A tryptophan sits on the last helix of today's target, with a small alanine and a cysteine close by, offering a binder a broad, greasy ring beside a low patch of surface. The target is a four helix bundle protein from a Myxococcales bacterium, and our binder is a nanobody, numbered sequentially along its chain. Every structure and every effect on binding here is inferred by computation, and none has been measured.

The target: MTTYELTVDMVRAMRPVLERIARQDPDLARQLRRAAASVPLNVAEGLPSRGRNRGAHLQRALGSARECVACLDVAGALGYASETLVADARARVDRCCAALWCLVHRPRW

The starting nanobody: QVQLVESGGGLVRTGGSLRLSCAASGSVSWGFVFKWYRQAPGLQREWIATIYNEDVTHYASSVEGRFTGSRENEETVYLYLNNLEPEDTAVYYCEVFDLRTFESYWGQGTQVTVSS

A model of the two together, with the target as the first chain:
Amino acid sequence: MTTYELTVDMVRAMRPVLERIARQDPDLARQLRRAAASVPLNVAEGLPSRGRNRGAHLQRALGSARECVACLDVAGALGYASETLVADARARVDRCCAALWCLVHRPRW
Amino acid sequence: QVQLVESGGGLVRTGGSLRLSCAASGSVSWGFVFKWYRQAPGLQREWIATIYNEDVTHYASSVEGRFTGSRENEETVYLYLNNLEPEDTAVYYCEVFDLRTFESYWGQGTQVTVSS
């Protein structure tokens, strides 16, 4: 599975937790939705690019993925969705963060 | 603690093929980045491959096109060695870098010997 596919899968998996958050806090849900969508959009721009433009897009994707984590943590702390639902969404975001971290840092081979 | 077991090494003629495997054990595997190295006697250890997902899979120029890595699951990777040459004779090591903890773990190595 490519990194782009992982990020789209993450957005798809976000649907249940977004629905629950939106019932109680539409502003937090909007923020999470925006951050989640930003991840694959920046990956799509960054991967075919070169140099600083590639790095800038991948850095934004990683930042947006980390923002998803923060939104989910807030939702969990405020009890907007079950611990299981939050944890499932978090796991998908964490895998995206890992893939993006590898792309951004490009460990010396 | 993560434990690694490499296998699949052996003696093979020039032009031959081998499949190496690396199996990791641990609590959570989604954070594992697998790397392959090799070390010939008296030489420094040489990085040869990094494997995470399809677009985070890279090879050293010395082996690109001949060696192919694949990830069977979150705990197991393979390294397919094709068109082997005597210069490929080395101990092949697997390293796991855990993105959750930033810790590295190493296997014991598996010997590959390529005869002319």
């Amino acid at each position: 599975m490519t990194t782009y596919e992982l990020t789209v899968d993450m957005v798809r998996a976000m649907r249940p937790v977004l629905e629950r958050i939106a019932r109680q806090d539409p502003d937090l849900a909007r923020q999470l939705r925006r951050a989640a969508a930003s991840v694959p959009l920046n990956v799509a721009e960054g991967l075919p690019s070169r140099g600083r433009n590639r790095g800038a897009h991948l850095q934004r994707a990683l930042g947006s993925a980390r923002e998803c984590v923060a939104c989910l943590d807030v939702a969990g702390a405020l009890g907007y969705a079950s611990e299981t639902l939050v944890a499932d969404a978090r796991a998908r975001v964490d895998r995206c963060c890992a893939a993006l971290w590898c792309l951004v840092h490009r460990p010396r081979w | 603690q993560v434990q690694l077991v490499e296998s699949g090494g052996g003696l093979v003629r020039t032009g031959g093929s081998l499949r190496l495997s690396c199996a990791a054990s641990g609590s959570v595997s989604w954070g594992f980045v697998f790397k392959w190295y090799r070390q010939a006697p008296g030489l420094q250890r040489e990085w040869i491959a990094t494997i995470y997902n399809e677009d985070v899979t890279h090879y050293a120029s010395s082996v690109e096109g001949r060696f192919t890595g694949s990830r069977e699951n979150e705990e197991t990777v393979y390294l397919y060695l094709n068109n082997l040459e005597p210069e490929d004779t080395a101990v092949y090591y697997c390293e796991v870098f855990d993105l959750r903890t930033f810790e590295s773990y190493w296997g014991q190595g598996t010997q590959v010997t390529v005869s002319s």

That tryptophan is the target's Trp101, and the nanobody's CDR3 leans on it. CDR2 covers the target's Ala98, Ala99, Cys102 and Leu103 and reaches over to its N-terminus, while CDR1 lies near Asp94 and Ala98. We compare each design with the baseline, meaning the best design so far.

We begin in CDR2 with Y52F, which is predicted to boost binding. The binder's Tyr52 rests on the target's Ala98 and Ala99; phenylalanine keeps those contacts and adds Arg95. The rings differ only by a hydroxyl, so this largely nonpolar spot probably has little use for a polar tip. This design becomes the baseline.

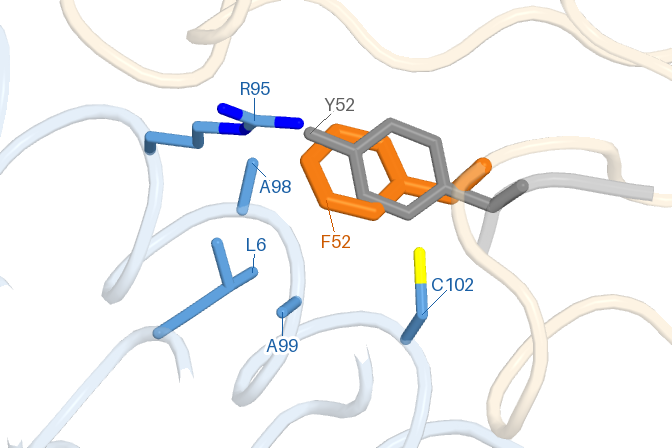
Y52F beside the target's Arg95, Ala98 and Ala99, with the old side chain in gray, the new one in orange and target residues in blue. The close-ups each come from a single predicted structure, whose polar contacts are dashed; only those that persist from model to model count as bonds in the text.

With G31K, in CDR1, the modelled interaction gets much weaker. The binder's Gly31 only grazes the target's Asp94, Arg95 and Ala98, and with lysine there the nanobody has no reliable placement. Glycine may be what lets the loop lie so close, since it takes little room and allows unusual backbone angles. We keep glycine.

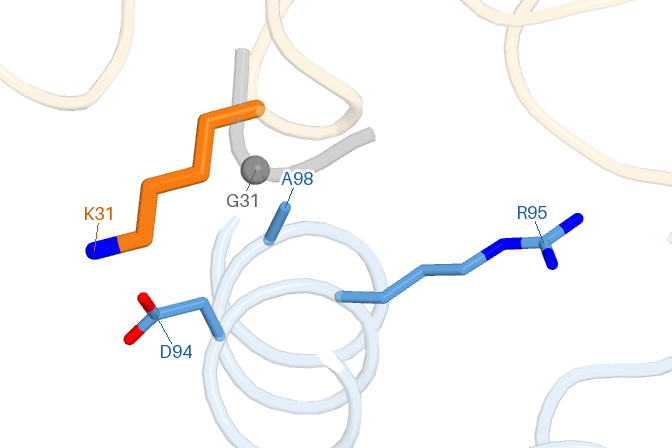
G31K near the target's Asp94, Arg95 and Ala98.

The swap F52I is expected to reduce affinity sharply. Where the binder's Phe52 lies across the target's Arg95, Ala98 and Ala99, isoleucine yields no trustworthy complex. Both side chains are hydrophobic, so shape seems to matter: a shorter, branched group is unlikely to cover the helix as a flat ring does. Phe52 stays.

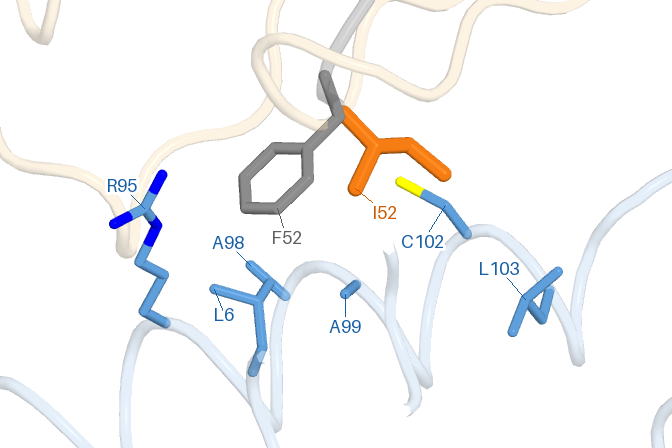
F52I laid onto the baseline pose, by the target's Arg95, Ala98 and Ala99.

Further along CDR2 comes H58F, and predicted binding is improved. Histidine here packs against the target's Arg106, and phenylalanine holds that contact while also reaching Cys102. A slightly larger, less polar ring plausibly suits both the cysteine and the carbon stretch of the arginine. We carry Phe58 forward alongside Phe52.

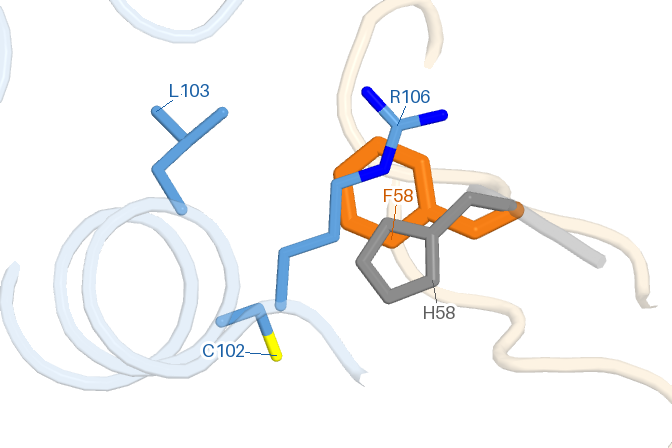
H58F with the target's Cys102, Leu103 and Arg106.

Back at binder position 52, F52R is predicted to destabilize the complex severely. The ring that covers the target's Arg95, Ala98 and Ala99 is gone, and no dependable pose emerges. Arginine would put a positive charge against alanines and next to another arginine, which is likely to be costly. The baseline stands.

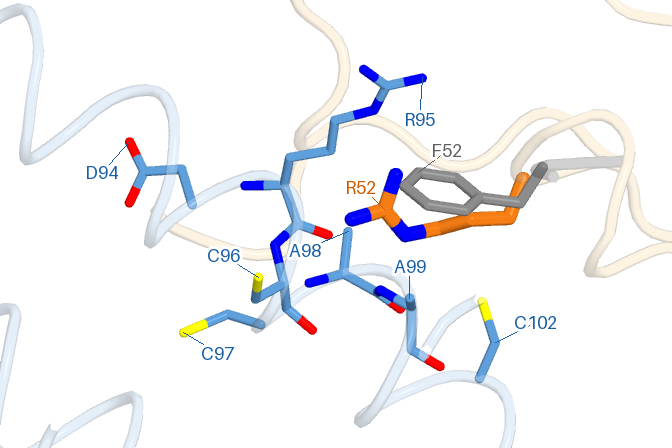
F52R superposed on the baseline pose, near the target's Arg95, Ala98 and Ala99.

For F58N, predicted binding is greatly reduced. The binder gives up the ring that touches the target's Cys102 and Arg106, and its position becomes uncertain. Asparagine is small and polar, and presumably cannot provide the surface that either histidine or phenylalanine does. We hold on to Phe58.

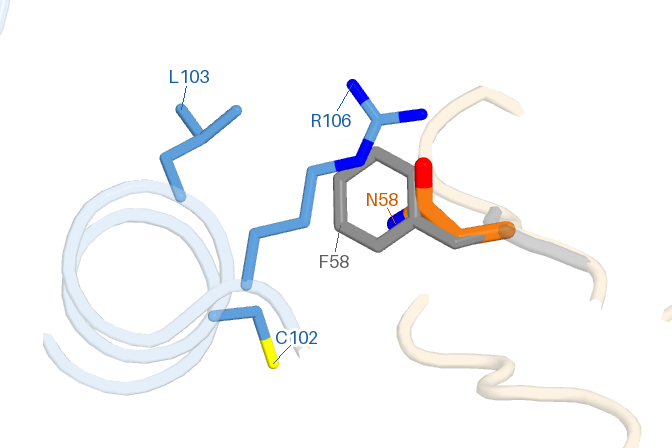
F58N placed on the baseline pose, beside the target's Cys102, Leu103 and Arg106.

Now we take T57V and Y59W in CDR2 together with F102H in CDR3, a combination expected to enhance affinity. Binder position 57 has no lasting contact before or after. Tyr59 had brushed the target's Trp109, and Phe102 its Arg66 and Trp101, but neither replacement keeps a steady contact.

Elsewhere, the binder's Phe58 gains the target's Leu103 and its Leu99 gains the target's Cys97, while its Arg100 stops packing on Asp94. The benefit may be indirect, through how the loops settle, and we cannot credit any single swap. All three enter the baseline.

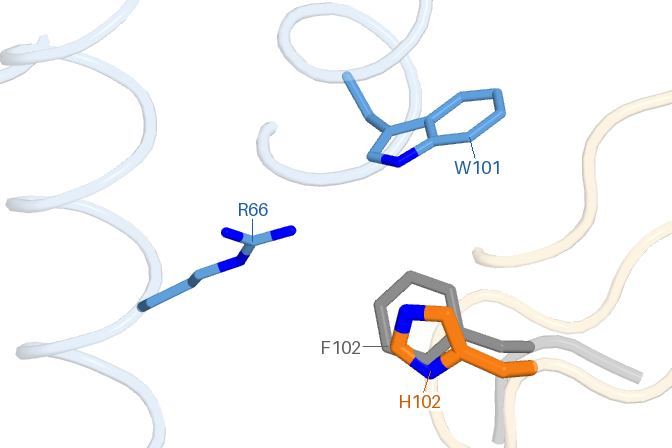
F102H, one of this design's swaps, with the target's Arg66 and Trp101.

Staying in CDR3, F97G is predicted to diminish binding substantially. The binder's Phe97 packs against the target's Trp101, and glycine has nothing to put in its place. The binder's Leu99 also loses the target's Cys97. Some contacts appear near the ends of the target chain, including a hydrogen bond from the binder's Thr50 to the backbone of Pro107, but they apparently cannot replace the ring against the tryptophan. We retain Phe97.

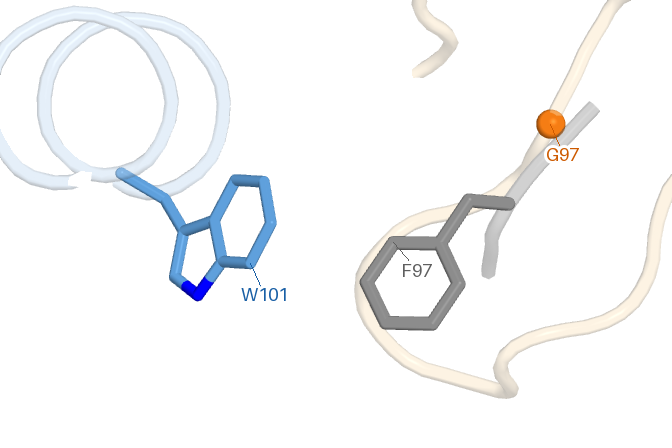
F97G next to the target's Trp101.

Combine G31N, F52L and F58L, and the modelled interaction gets far weaker. The nanobody shifts, leaving its Asn31 skimming the target's Ala91 instead of Asp94 and Ala98. Leu52 keeps the target's Ala98 and Ala99 and trades packing on Arg95 for a backbone hydrogen bond. Leu58 keeps Cys102 but loses Leu103 and Arg106.

Despite some new contacts elsewhere, the binder's Phe97 comes off the target's Trp101 and its Val33 off Cys102. This fits a preference for glycine and the rings, though the swaps cannot be judged separately. None is kept.

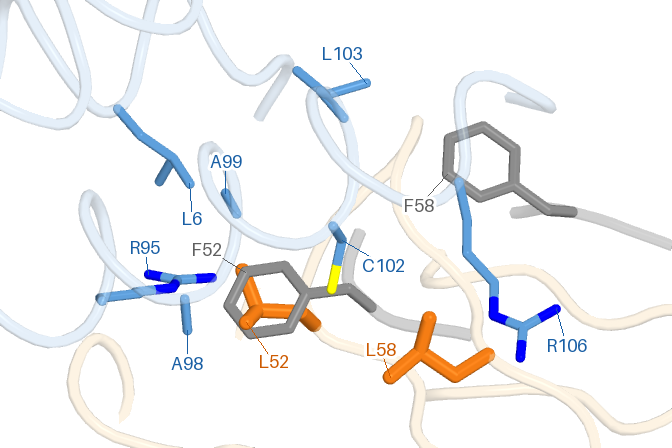
F52L and F58L along the target's Arg95, Ala98, Ala99, Cys102, Leu103 and Arg106.

At the tip of CDR2, N53G is expected to reduce affinity markedly. The binder's Asn53 hydrogen bonds to the target's Thr3 and the backbone of Met1, whereas the glycine variant cannot be placed with confidence. Removing the amide probably releases the target's N-terminus, and glycine may loosen the turn as well. Asn53 remains.

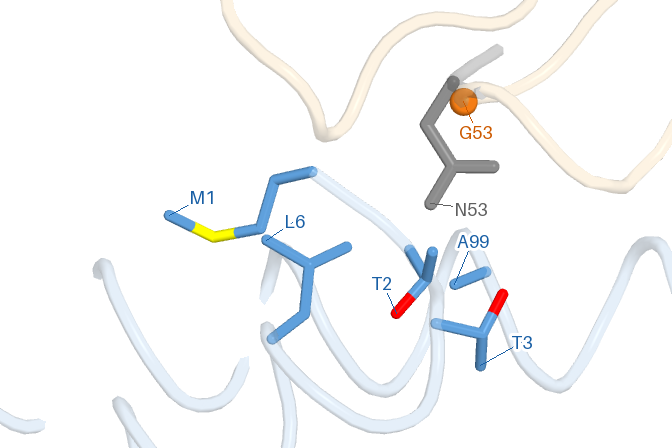
N53G near the target's Met1, Thr2 and Thr3.

In CDR1, K35N leaves predicted binding much reduced. The binder's Lys35 lies against the target's Trp101, while asparagine makes no stable contact. The pose moves, and the salt bridge between the binder's Arg100 and the target's Asp94 disappears. Lysine's long carbon chain can rest on an aromatic face, and asparagine is probably too short to do so. We stay with lysine.

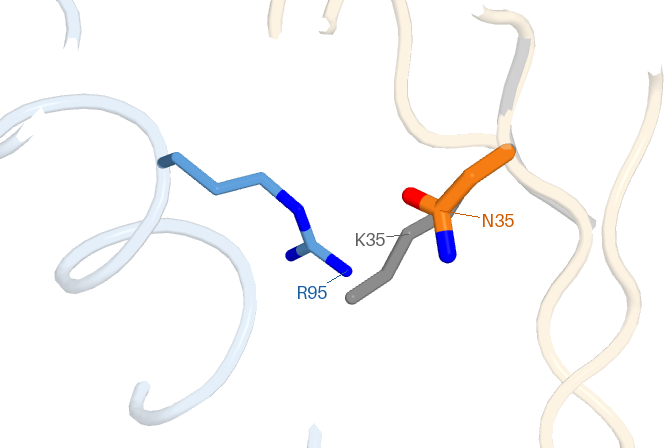
K35N with the target's Arg95, the old binder laid onto the new pose.

Together, K35R, N53F and F58G are predicted to destabilize the complex strongly. The original residues touch the target's Trp101, its N-terminus and the Cys102, Leu103 and Arg106 patch, respectively, and the variant finds no convincing arrangement. Phenylalanine lacks the hydrogen bonding amide, glycine lacks the ring, and arginine changes the shape of the charged tip. Any of these could contribute, so we learn little about arginine alone. The baseline is unchanged.

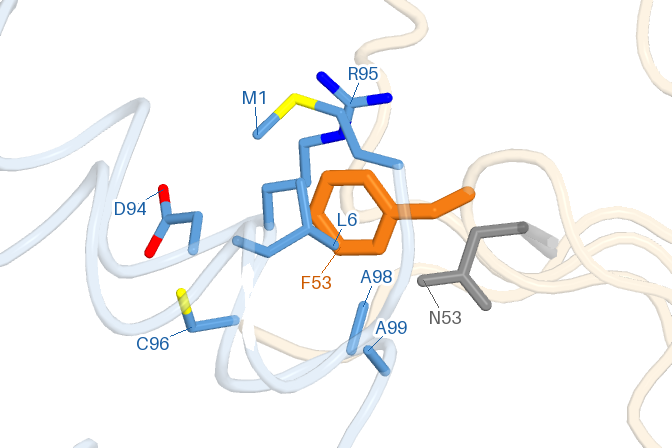
N53F, one of this design's swaps, overlaid on the baseline pose near the target's Met1, Leu6, Arg95 and Ala99.

The CDR2 swap D55T is predicted to diminish binding by a wide margin. The binder's Asp55 nestles against the target's Thr2 and Thr3, hydrogen bonding to both the backbone and side chain of Thr3. With threonine, no credible pose is found. It is still polar, but its hydroxyl probably cannot match the reach and geometry of a carboxylate. We keep Asp55.

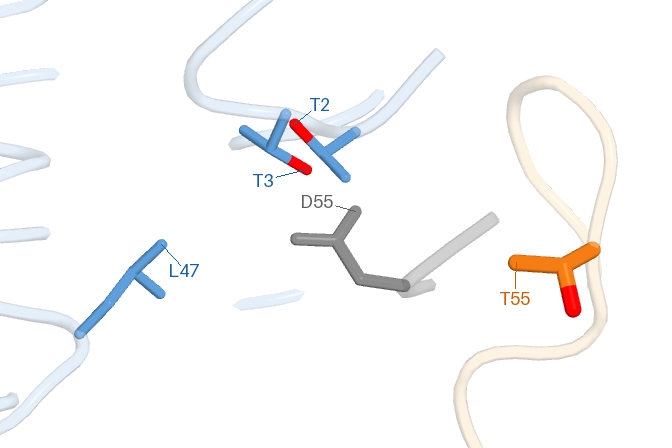
D55T set onto the baseline pose, by the target's Thr2, Thr3 and Leu47.

With D98N, in CDR3, predicted binding is essentially unchanged. Neither aspartate nor asparagine holds a contact with the target, so the charge at this binder position seems to matter little. The swap is not carried forward.

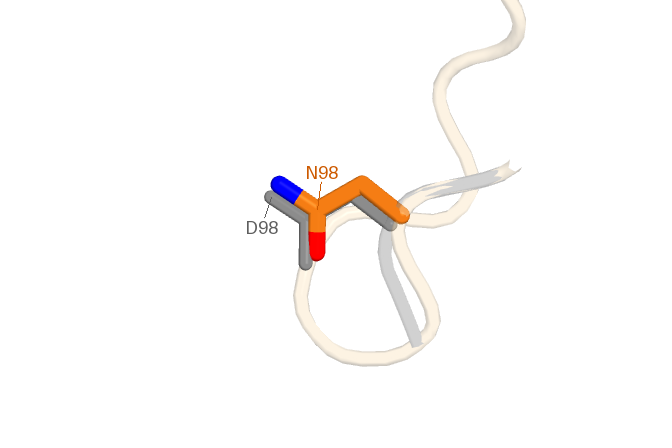
D98N, with no target residue close enough to be drawn.

In CDR1 again, W30Y is expected to reduce affinity. The binder's Trp30 packs on the target's Arg95, and tyrosine keeps that contact and adds Ala91, so the contacts alone do not explain the result. Perhaps the broader indole covers the arginine better. Trp30 stays.

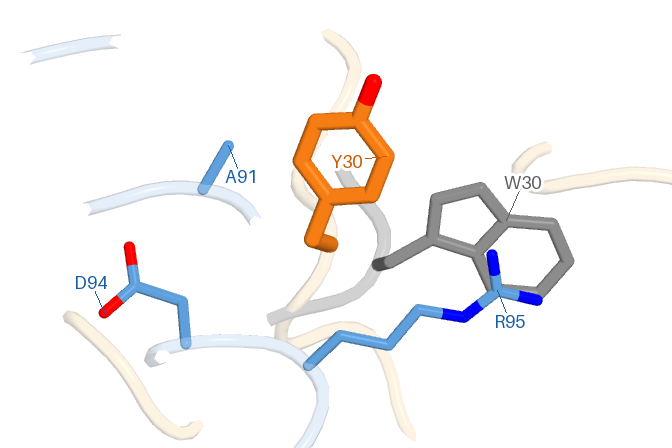
W30Y with the target's Ala91, Asp94 and Arg95.

Under V33I, the modelled interaction gets considerably weaker. The binder's Val33, in CDR1, fits against the target's Ala98 and Cys102, and isoleucine also reaches Trp101. But CDR2 rearranges: Phe52 leaves the target's Arg95 and picks up Cys102, while Asn53 and Glu54 give up Thr3 and Thr2 for a hydrogen bond and a salt bridge to Arg95. The extra carbon may crowd a snug spot and pull CDR2 away from the target's N-terminus. We keep valine.

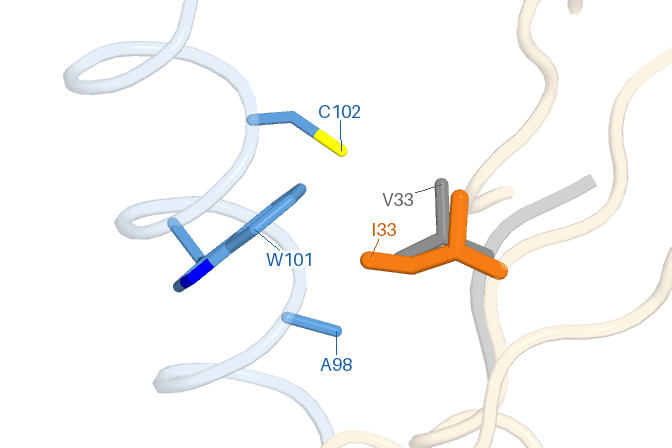
V33I against the target's Ala98, Trp101 and Cys102.

That leaves the best design overall, carrying Y52F, T57V, H58F, Y59W and F102H. Its interface is modelled with confidence, and its predicted binding is greatly improved over the start.

Its sequence: QVQLVESGGGLVRTGGSLRLSCAASGSVSWGFVFKWYRQAPGLQREWIATIFNEDVVFWASSVEGRFTGSRENEETVYLYLNNLEPEDTAVYYCEVFDLRTHESYWGQGTQVTVSS

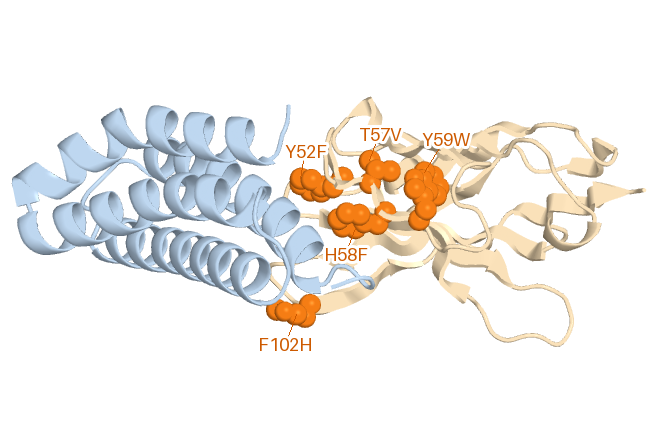
The final complex, with the target in pale blue, the binder in pale orange and the side chains that differ from the start as orange spheres.

So what does this target want? The predictions favor a close, largely nonpolar fit along its last helix. On the binder, that means phenylalanine at 52 over the target's Arg95, Ala98 and Ala99, and another at 58 over Cys102, Leu103 and Arg106. They favor surrounding the target's Trp101 with the binder's Phe97 and Lys35, joined by the untested Leu99, and laying the binder's Trp30 on Arg95. At the target's N-terminus they favor polar partners, the binder's Asn53 and Asp55, both hydrogen bonded to Thr3.

The predictions argue against trading those rings for smaller or charged side chains, shortening the binder's Lys35, disturbing the hydrogen bonds to Thr3, or adding bulk at its Gly31 and Val33. Where this helix offers little room, they favor keeping the side chain small, even when a larger one would touch more of the target.